The binder covers a surface of a bacterial HTH cro/C1-type domain-containing protein made of helices, loops and a strand near the C-terminus. Every structure and binding outcome here is computed, not measured.

Target: MLDESKKVSAKERGKRLRLIRKMSSLTLDELSSKYNLGISTIKYWECAKSQGLSSKGAKKIVTAMQNEGIQCSYMWLMYGVGLPPQFIDVRFHKGFQNEDCIEQDAYDEEKSIEHEVKFFCEKIIDAVTLTVFDDGMEPFYSAGDGVGGKRLYGSDLTKTVGKNCIIETAERQLLCRRIAQGNGIDNFNLYCINPNTLANPPHLYDVKLLSAAPISRVWKRMV

Starting binder: MSIKNVRIIIIPDDDDDLEVIFYFRDGGRRQLAYAYVSGDDIDIEVFSEEFRRFVEDFLRRLR

Computed backbone of the complex, before any changes:
């Protein structure tokens, strides 16, 4: 039975809302416009202003997240109990009351990660993903990790300066590096954040880019 | 003791904040932990204290 005194705090509900919104890859503007929620209301919920995320708001959010492919329960969001949110189609399936599938899916973590990567690519226009292949971005991104982001092009490339990105060079090389401004408006410097990297060369100067995607998702592969 | 079956997803923000989600396997049920990292502020929620050390160790490596 739902005990009102057992709700997690407004601060905690706000953090959980922010988490599931980010899992869905929706910005505040997108969540607001797609589900007809006031953008100030969402901001206040996430920041725990006043009473924070309401029960009525939480029901709308749970429905919205399920529609976005995020299996999330009202009980978890408001009370911290029950199943945690999940990205994957297995949880989105109309059959997950047949619990035997859950145990079989769990031992296949590679398939689970691959499914989440495909979901990310389907949700994000101009998405790109990369399996990190060197140590240049340690400790955040290790060889074997998946990274994902939305490609930026042309004049938008200036927005990538100072960010860790998946980069496509003019020579069609894909790499994961941090971007700095190079000489001239069309040139960029690419560097590793790991000072002890074995990547060679660890820095590229004045490179022209076809695209760069600031990393917005990391799938850590625990070996 | 040995946390072998964990999936970790990191969601970086444009403001260098991190949301980190940990999915632990515990006998056929998943356990959740998550952390929010913003500058020096680290907020961690675990549903079982046995996983807290793993979470803290991982976050220390990220700095």
């Amino acid at each position: 039975m739902l005990d009102e005194s057992k709700k997690v705090s407004a601060k905690e509900r706000g953090k959980r809302l922010r988490l599931i919104r980010k899992m869905s890859s929706l910005t505040l503007d997108e969540l607001s416009s797609k589900y007809n929620l006031g953008i100030s209301t969402i901001k206040y919920w996430e920041c725990a202003k006043s009473q924070g995320l309401s029960s009525k708001g939480a029901k709308k959010i749970v429905t919205a997240m399920q529609n976005e492919g995020i299996q999330c329960s009202y009980m978890w969001l408001m009370y911290g109990v029950g199943l945690p949110p999940q990205f994957i189609d297995v949880r989105f399936h109309k059959g997950f009351q047949n619990e035997d599938c859950i145990e079989q899916d769990a031992y296949d973590e590679e398939k689970s990660i691959e499914h989440e990567v495909k979901f990310f690519c389907e949700k994000i226009i101009d998405a790109v993903t990369l399996t990190v292949f060197d140590d240049g971005m340690e400790p955040f991104y290790s060889a074997g990790d998946g990274v994902g982001g939305k490609r930026l092009y042309g004049s938008d490339l200036t927005k990538t300066v100072g960010k860790n990105c998946i980069i496509e060079t003019a020579e069609r090389q894909l790499l994961c590096r941090r971007i700095a401004q190079g000489n001239g408006i069309d040139n960029f410097n690419l560097y590793c954040i790991n000072p002890n990297t074995l990547a060679n060369p660890p820095h590229l100067y004045d490179v022209k880019l076809l695209s760069a995607a600031p990393i917005s998702r990391v799938w850590k592969r625990m070996v | 003791m040995s946390i072998k079956n964990v999936r970790i997803i990191i969601i970086p923000d444009d403001d260098d904040d991190l949301e980190v989600i940990f999915y632990f396997r515990d006998g056929g049920r998943r356990q959740l932990a998550y952390a929010y990292v913003s500058g020096d502020d680290i907020d961690i929620e675990v549903f079982s204290e046995e996983f807290r050390r793993f979470v803290e160790d991982f976050l220390r490596r990220l700095r």

Each mutant is built on the parent sequence, the best design so far. Residues are the binder's unless assigned to the target.

Q: I'm curious: do p.Ile8Lys and p.Leu62Ala leave the target more firmly bound in the prediction?

A: No, less firmly, and both are dropped. They replace hydrophobic side chains in the first strand and the helix, but neither design docks convincingly, so contacts cannot explain the result.

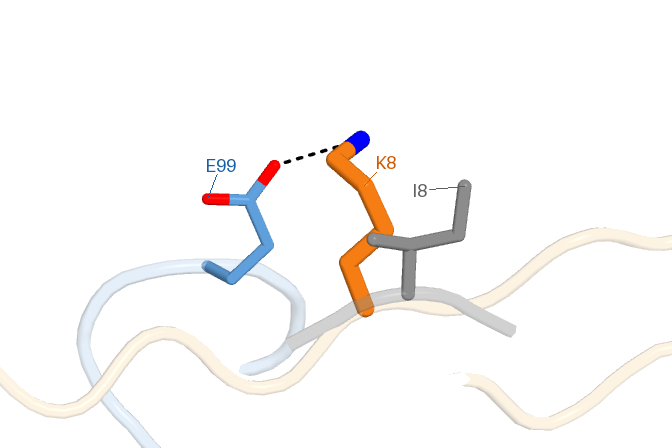
p.Ile8Lys near target Glu99, with the old binder overlaid on the new pose (old side chain gray, new orange, target blue). Here and below, any dashes link polar atoms that lie close in one sampled model; only those that persist from model to model count as bonds in the text.

Q: Could you say whether the binder is predicted to attach better after p.Pro12Ile?

A: Yes, better, and the mutation stays. A credible pose emerges, with first-strand Ile12 against target Ile215 and Ser216, hydrogen-bonding backbone to backbone with the latter. Proline lacks an amide hydrogen, so replacing it probably helps the strands pair.

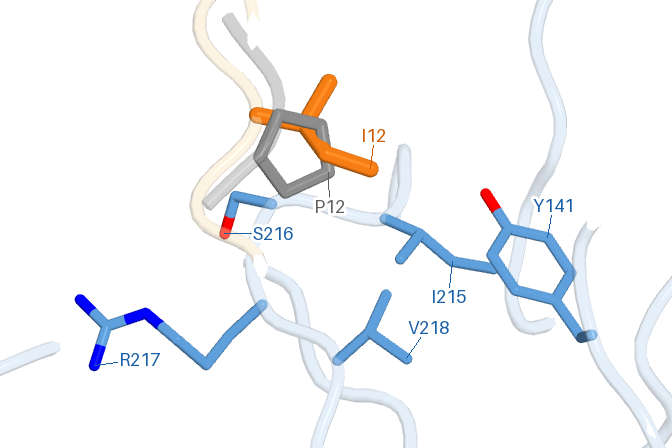
p.Pro12Ile beside target Ile215 and Ser216.

Q: Would you kindly tell me whether p.Arg30Tyr is a predicted improvement?

A: No, a large step backward, so the parent sequence stands. Third-strand Arg30 hydrogen-bonds to target Gln86, whereas the mutant has no reliable pose. That bond may matter at this stage.

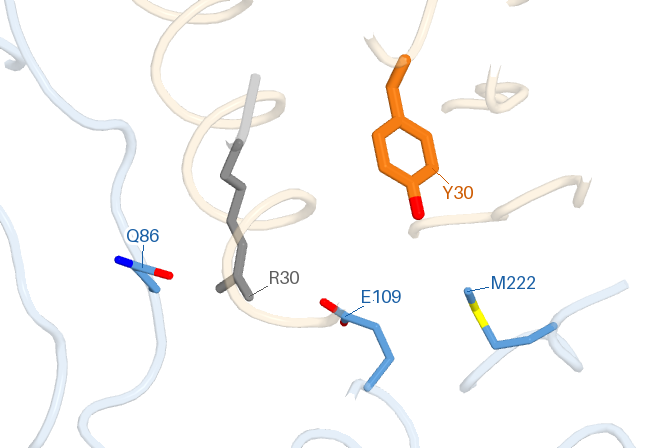
p.Arg30Tyr overlaid on the earlier pose, near target Gln86 and Glu109.

Q: Does p.Ile10Tyr give a firmer modelled hold on the target?

A: No, about as firm, and Ile10 remains. Both side chains rest on target Val218 and Lys220, with backbone pairing to Val218 intact. Tyrosine adds a hydrogen bond to the backbone of target Phe140, without evident benefit.

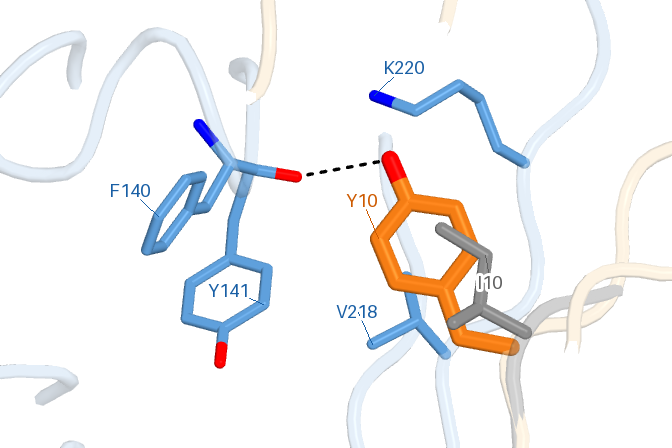
p.Ile10Tyr among target Phe140, Val218 and Lys220.

Q: After p.Glu19Asp and p.Phe58Glu, is attachment predicted to be better?

A: Yes, better, and both are kept. The shorter second-strand acid preserves the salt bridge to target Arg18, while helix position 58 loses its packing on target Lys220. Glu45 newly touches target Glu12, but these contacts hardly explain the gain.

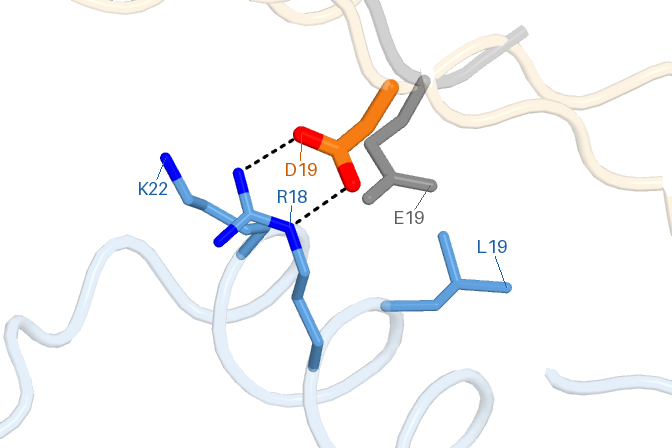
p.Glu19Asp beside target Arg18 and Lys22.

Q: Is the p.Arg7Lys, p.Arg25Met mutant a predicted advance on the parent sequence?

A: No, roughly equal, so neither is retained. First-strand Arg7 forms salt bridges with target Glu109 and Glu116; lysine instead bonds to the Glu109 backbone and nears the target's positive Arg221. Second-strand Arg25 only grazes the target here, while methionine packs against target Glu109, perhaps compensating.

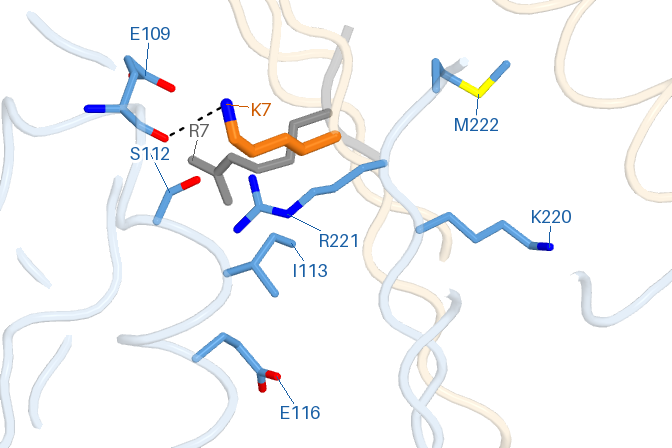
p.Arg7Lys near target Glu109, Glu116 and Arg221.

Q: I wonder, do p.Ile9Leu and p.Glu58Phe make the computed grip firmer?

A: Yes, firmer, and both carry forward. First-strand Leu9 keeps isoleucine's contact with target Trp219 and also reaches target Phe87. Restored Phe58 lies against target Lys220 and Met222, where glutamate made no lasting contact. Extra hydrophobic burial plausibly helps, though the credit cannot be divided.

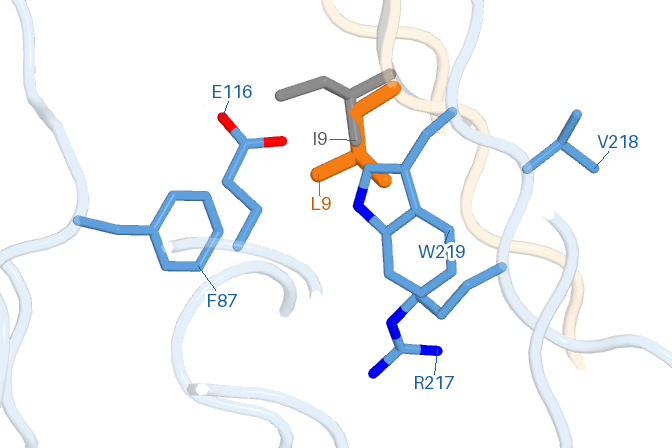
p.Ile9Leu beside target Phe87 and Trp219.

Q: Could you say whether p.Arg29Lys with p.Arg30Lys brings better predicted attachment?

A: No, about as before, and both arginines stay. Third-strand position 29 engages the target in neither form. Lys30 gives up arginine's hydrogen bond to target Gln86 and packing on target Tyr107, suggesting that these are now dispensable.

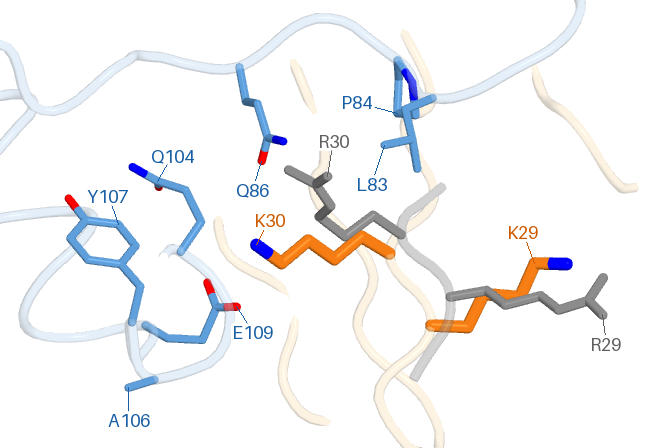
p.Arg29Lys and p.Arg30Lys near target Pro84, Gln86 and Tyr107.

Q: Would p.Leu9Phe with p.Phe47Lys be an improvement in the model?

A: No, roughly equal, so the parent sequence continues. Phe9 keeps leucine's aromatic partners and adds target Arg217, so a larger hydrophobe seems tolerated. Loop residue Phe47 only brushes target Arg16 and Trp76, and lysine makes no persistent contact.

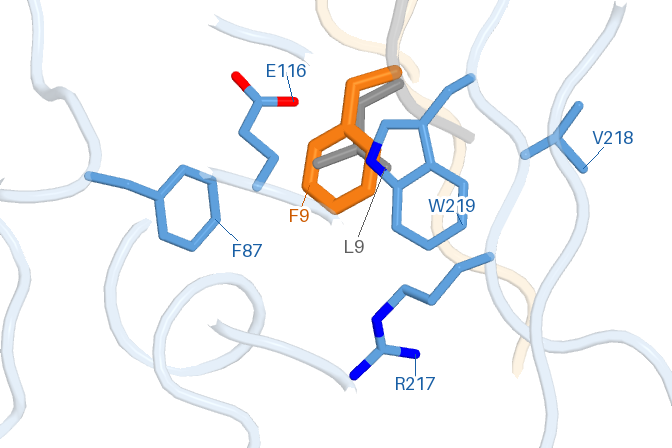
p.Leu9Phe among target Phe87, Arg217 and Trp219.

Q: Is the target expected to be held more firmly with p.Asn5Ser and p.Arg30Lys?

A: No, about as firmly, and neither is adopted. Loop position 5 loses its backbone hydrogen bond to target Met222, and Lys30 lets go of target Gln86 and Tyr107. New packing of Val6 on target Met222 may offset this.

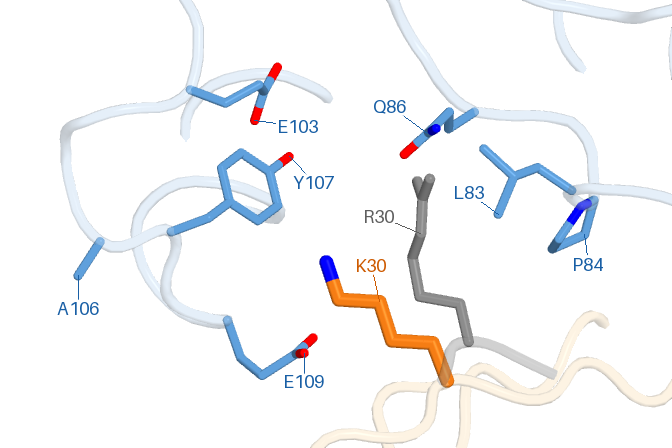
p.Arg30Lys near target Gln86 and Tyr107.

Q: Following p.Tyr34Met and p.Phe47Pro, does the binder attach better in the prediction?

A: Yes, better, and both join the parent sequence. Third-strand Tyr34 touches target Leu19; flexible methionine also reaches target Arg16. Pro47 has no stable contact but could stiffen its loop. Either mutation might be responsible.

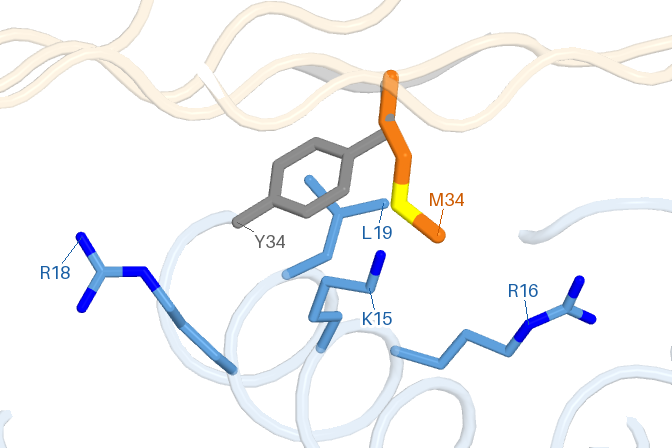
p.Tyr34Met beside target Arg16 and Leu19.

Q: Would you let me know whether p.Asp26Tyr with p.Arg30Tyr is a predicted improvement?

A: No, roughly equal, and both are set aside. Second-strand position 26 has no steady partner either way. Tyr30 trades the hydrogen bond to target Gln86 for packing on target Pro84, apparently an even exchange in this background.

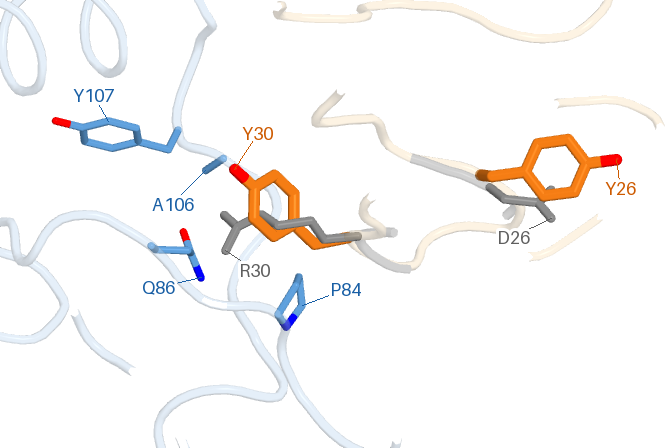
p.Asp26Tyr and p.Arg30Tyr near target Pro84 and Gln86.

Q: I'm curious whether p.Arg30Tyr with p.Leu32Ala tightens the modelled hold.

A: Yes, it is firmer, and both are kept. Where arginine hydrogen-bonds to target Gln86, Tyr30 packs against target Gln86 and Glu109, hydrogen-bonding to the latter. Nearby Ala32 retains target Pro84 but releases Pro85, which binder Ile21 now touches. The smaller neighbor may let tyrosine settle, which would fit its differing outcomes, but alanine is never tested alone.

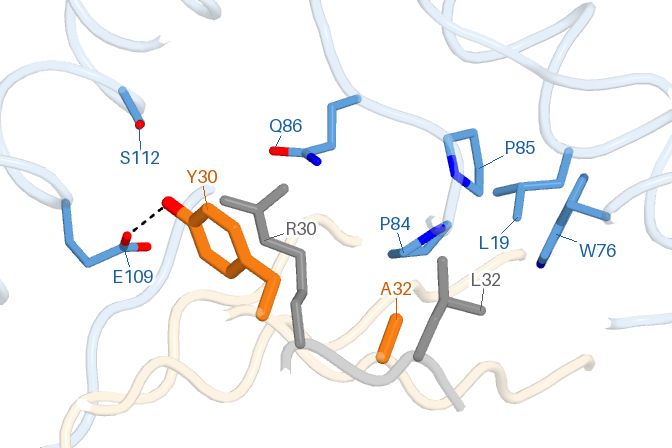
p.Arg30Tyr and p.Leu32Ala by target Pro84, Pro85, Gln86 and Glu109.

Q: Could you say whether attachment is predicted to improve after p.Asn5Trp and p.Leu62Phe?

A: No, it attaches less well, and both are discarded. Trp5 leans on target Met222 but loses asparagine's hydrogen bonds to target Arg221 and the Met222 backbone. Phe62 meets target Phe140 as leucine does, yet Ile10 loses that contact. The added bulk may disturb the first strand.

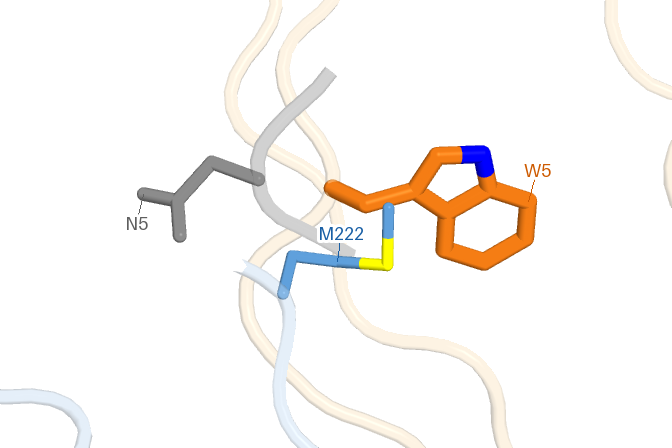
p.Asn5Trp by target Met222, with the old binder overlaid on the new pose.

Q: Is the p.Leu9Glu, p.Arg25Thr mutant computed to improve on the parent sequence?

A: No, a large step backward, and neither survives. Glu9 loses target Phe87 and puts negative charge near target Glu116. Arg25 by now forms salt bridges with target Asp105, Asp108 and Glu109, whereas threonine merely touches Asp105. Both mutations probably suit this acidic region poorly.

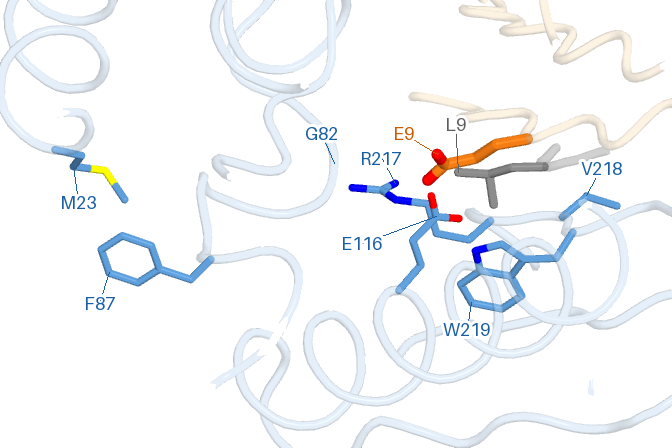
p.Leu9Glu near target Phe87, Glu116 and Trp219.

Q: Do p.Ile10Leu and p.Asp43Thr leave the target more firmly bound in the model?

A: No, less firmly, so both are rejected. Leu10 keeps target Val218 and Lys220 but loses Phe140. Fourth-strand Thr43 still touches target Lys15 but, being uncharged, forfeits aspartate's salt bridge. Either loss could matter.

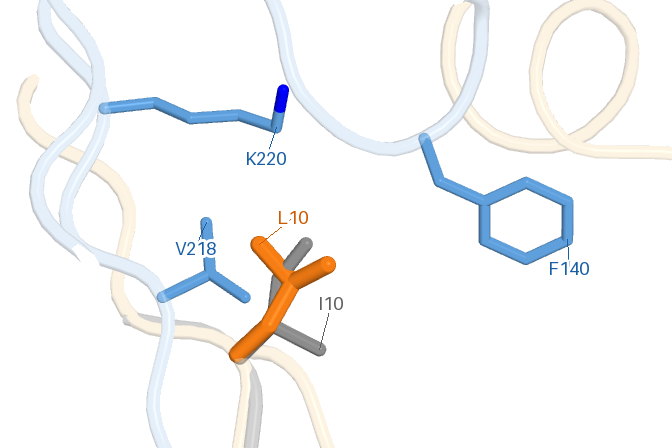
p.Ile10Leu among target Phe140, Val218 and Lys220.

Q: After p.Ile21Trp and p.Arg25Glu, is the binder expected to attach better?

A: No, far less well, and the parent sequence stands. Second-strand Trp21 adds target Met23 and Trp76 to isoleucine's partners, Leu19 and Pro85. Glu25, however, loses all of arginine's salt bridges. Repulsion from the target's acids is a likely cause, though tryptophan's bulk may contribute.

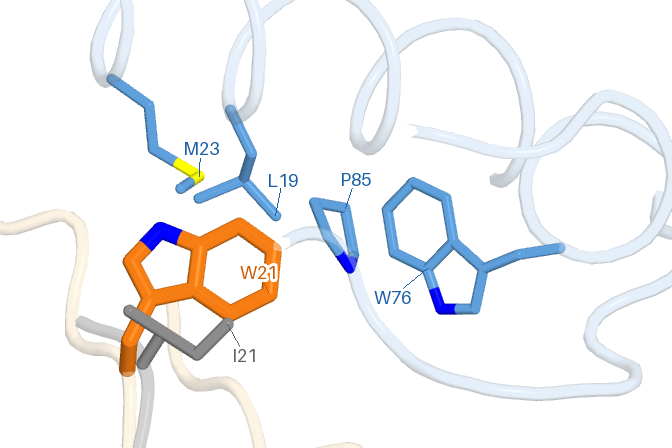
p.Ile21Trp among target Leu19, Met23, Trp76 and Pro85.

The best design overall is the p.Arg30Tyr, p.Leu32Ala mutant, which also carries p.Ile9Leu, p.Pro12Ile, p.Glu19Asp, p.Tyr34Met and p.Phe47Pro. Its prediction is far better than the start's, with a confidently modelled interface.

Final binder: MSIKNVRILIIIDDDDDLDVIFYFRDGGRYQAAMAYVSGDDIDIEVPSEEFRRFVEDFLRRLR

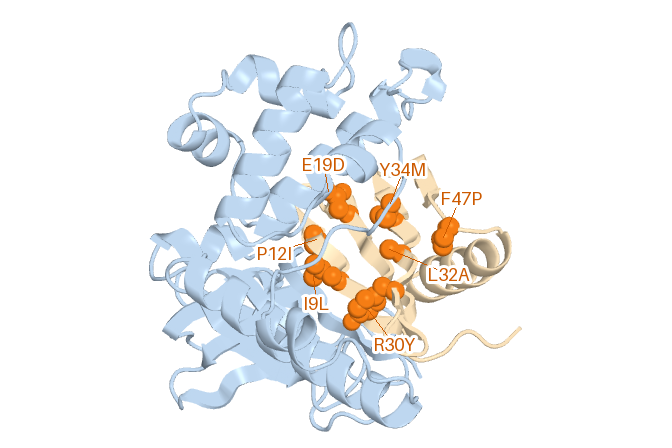
The final complex, target pale blue and binder pale orange, with side chains differing from the start as orange spheres.

The predictions favor a binder whose first strand pairs with the target backbone at Ser216, Val218, Lys220 and Met222. Hydrophobic side chains flank that pairing: leucine or phenylalanine at 9 against target Phe87 and Trp219; Ile10, Ile12 and Leu62 against target Phe140; and Phe58 against target Met222.

Around this core, the models favor complementary charge. Arg7 and Arg25 face the target's acidic stretch from Asp105 to Glu116, while Asp13, Asp19 and Asp43 meet target Lys22, Arg18 and Lys15. Tyrosine at 30 is favored in the company of Ala32, beside the target's Pro84 to Gln86 loop.

The predictions argue against proline at 12 and, less certainly because those mutations come in pairs, against acids at 9 or 25, a short polar residue at 25, and added bulk at 5 and 62.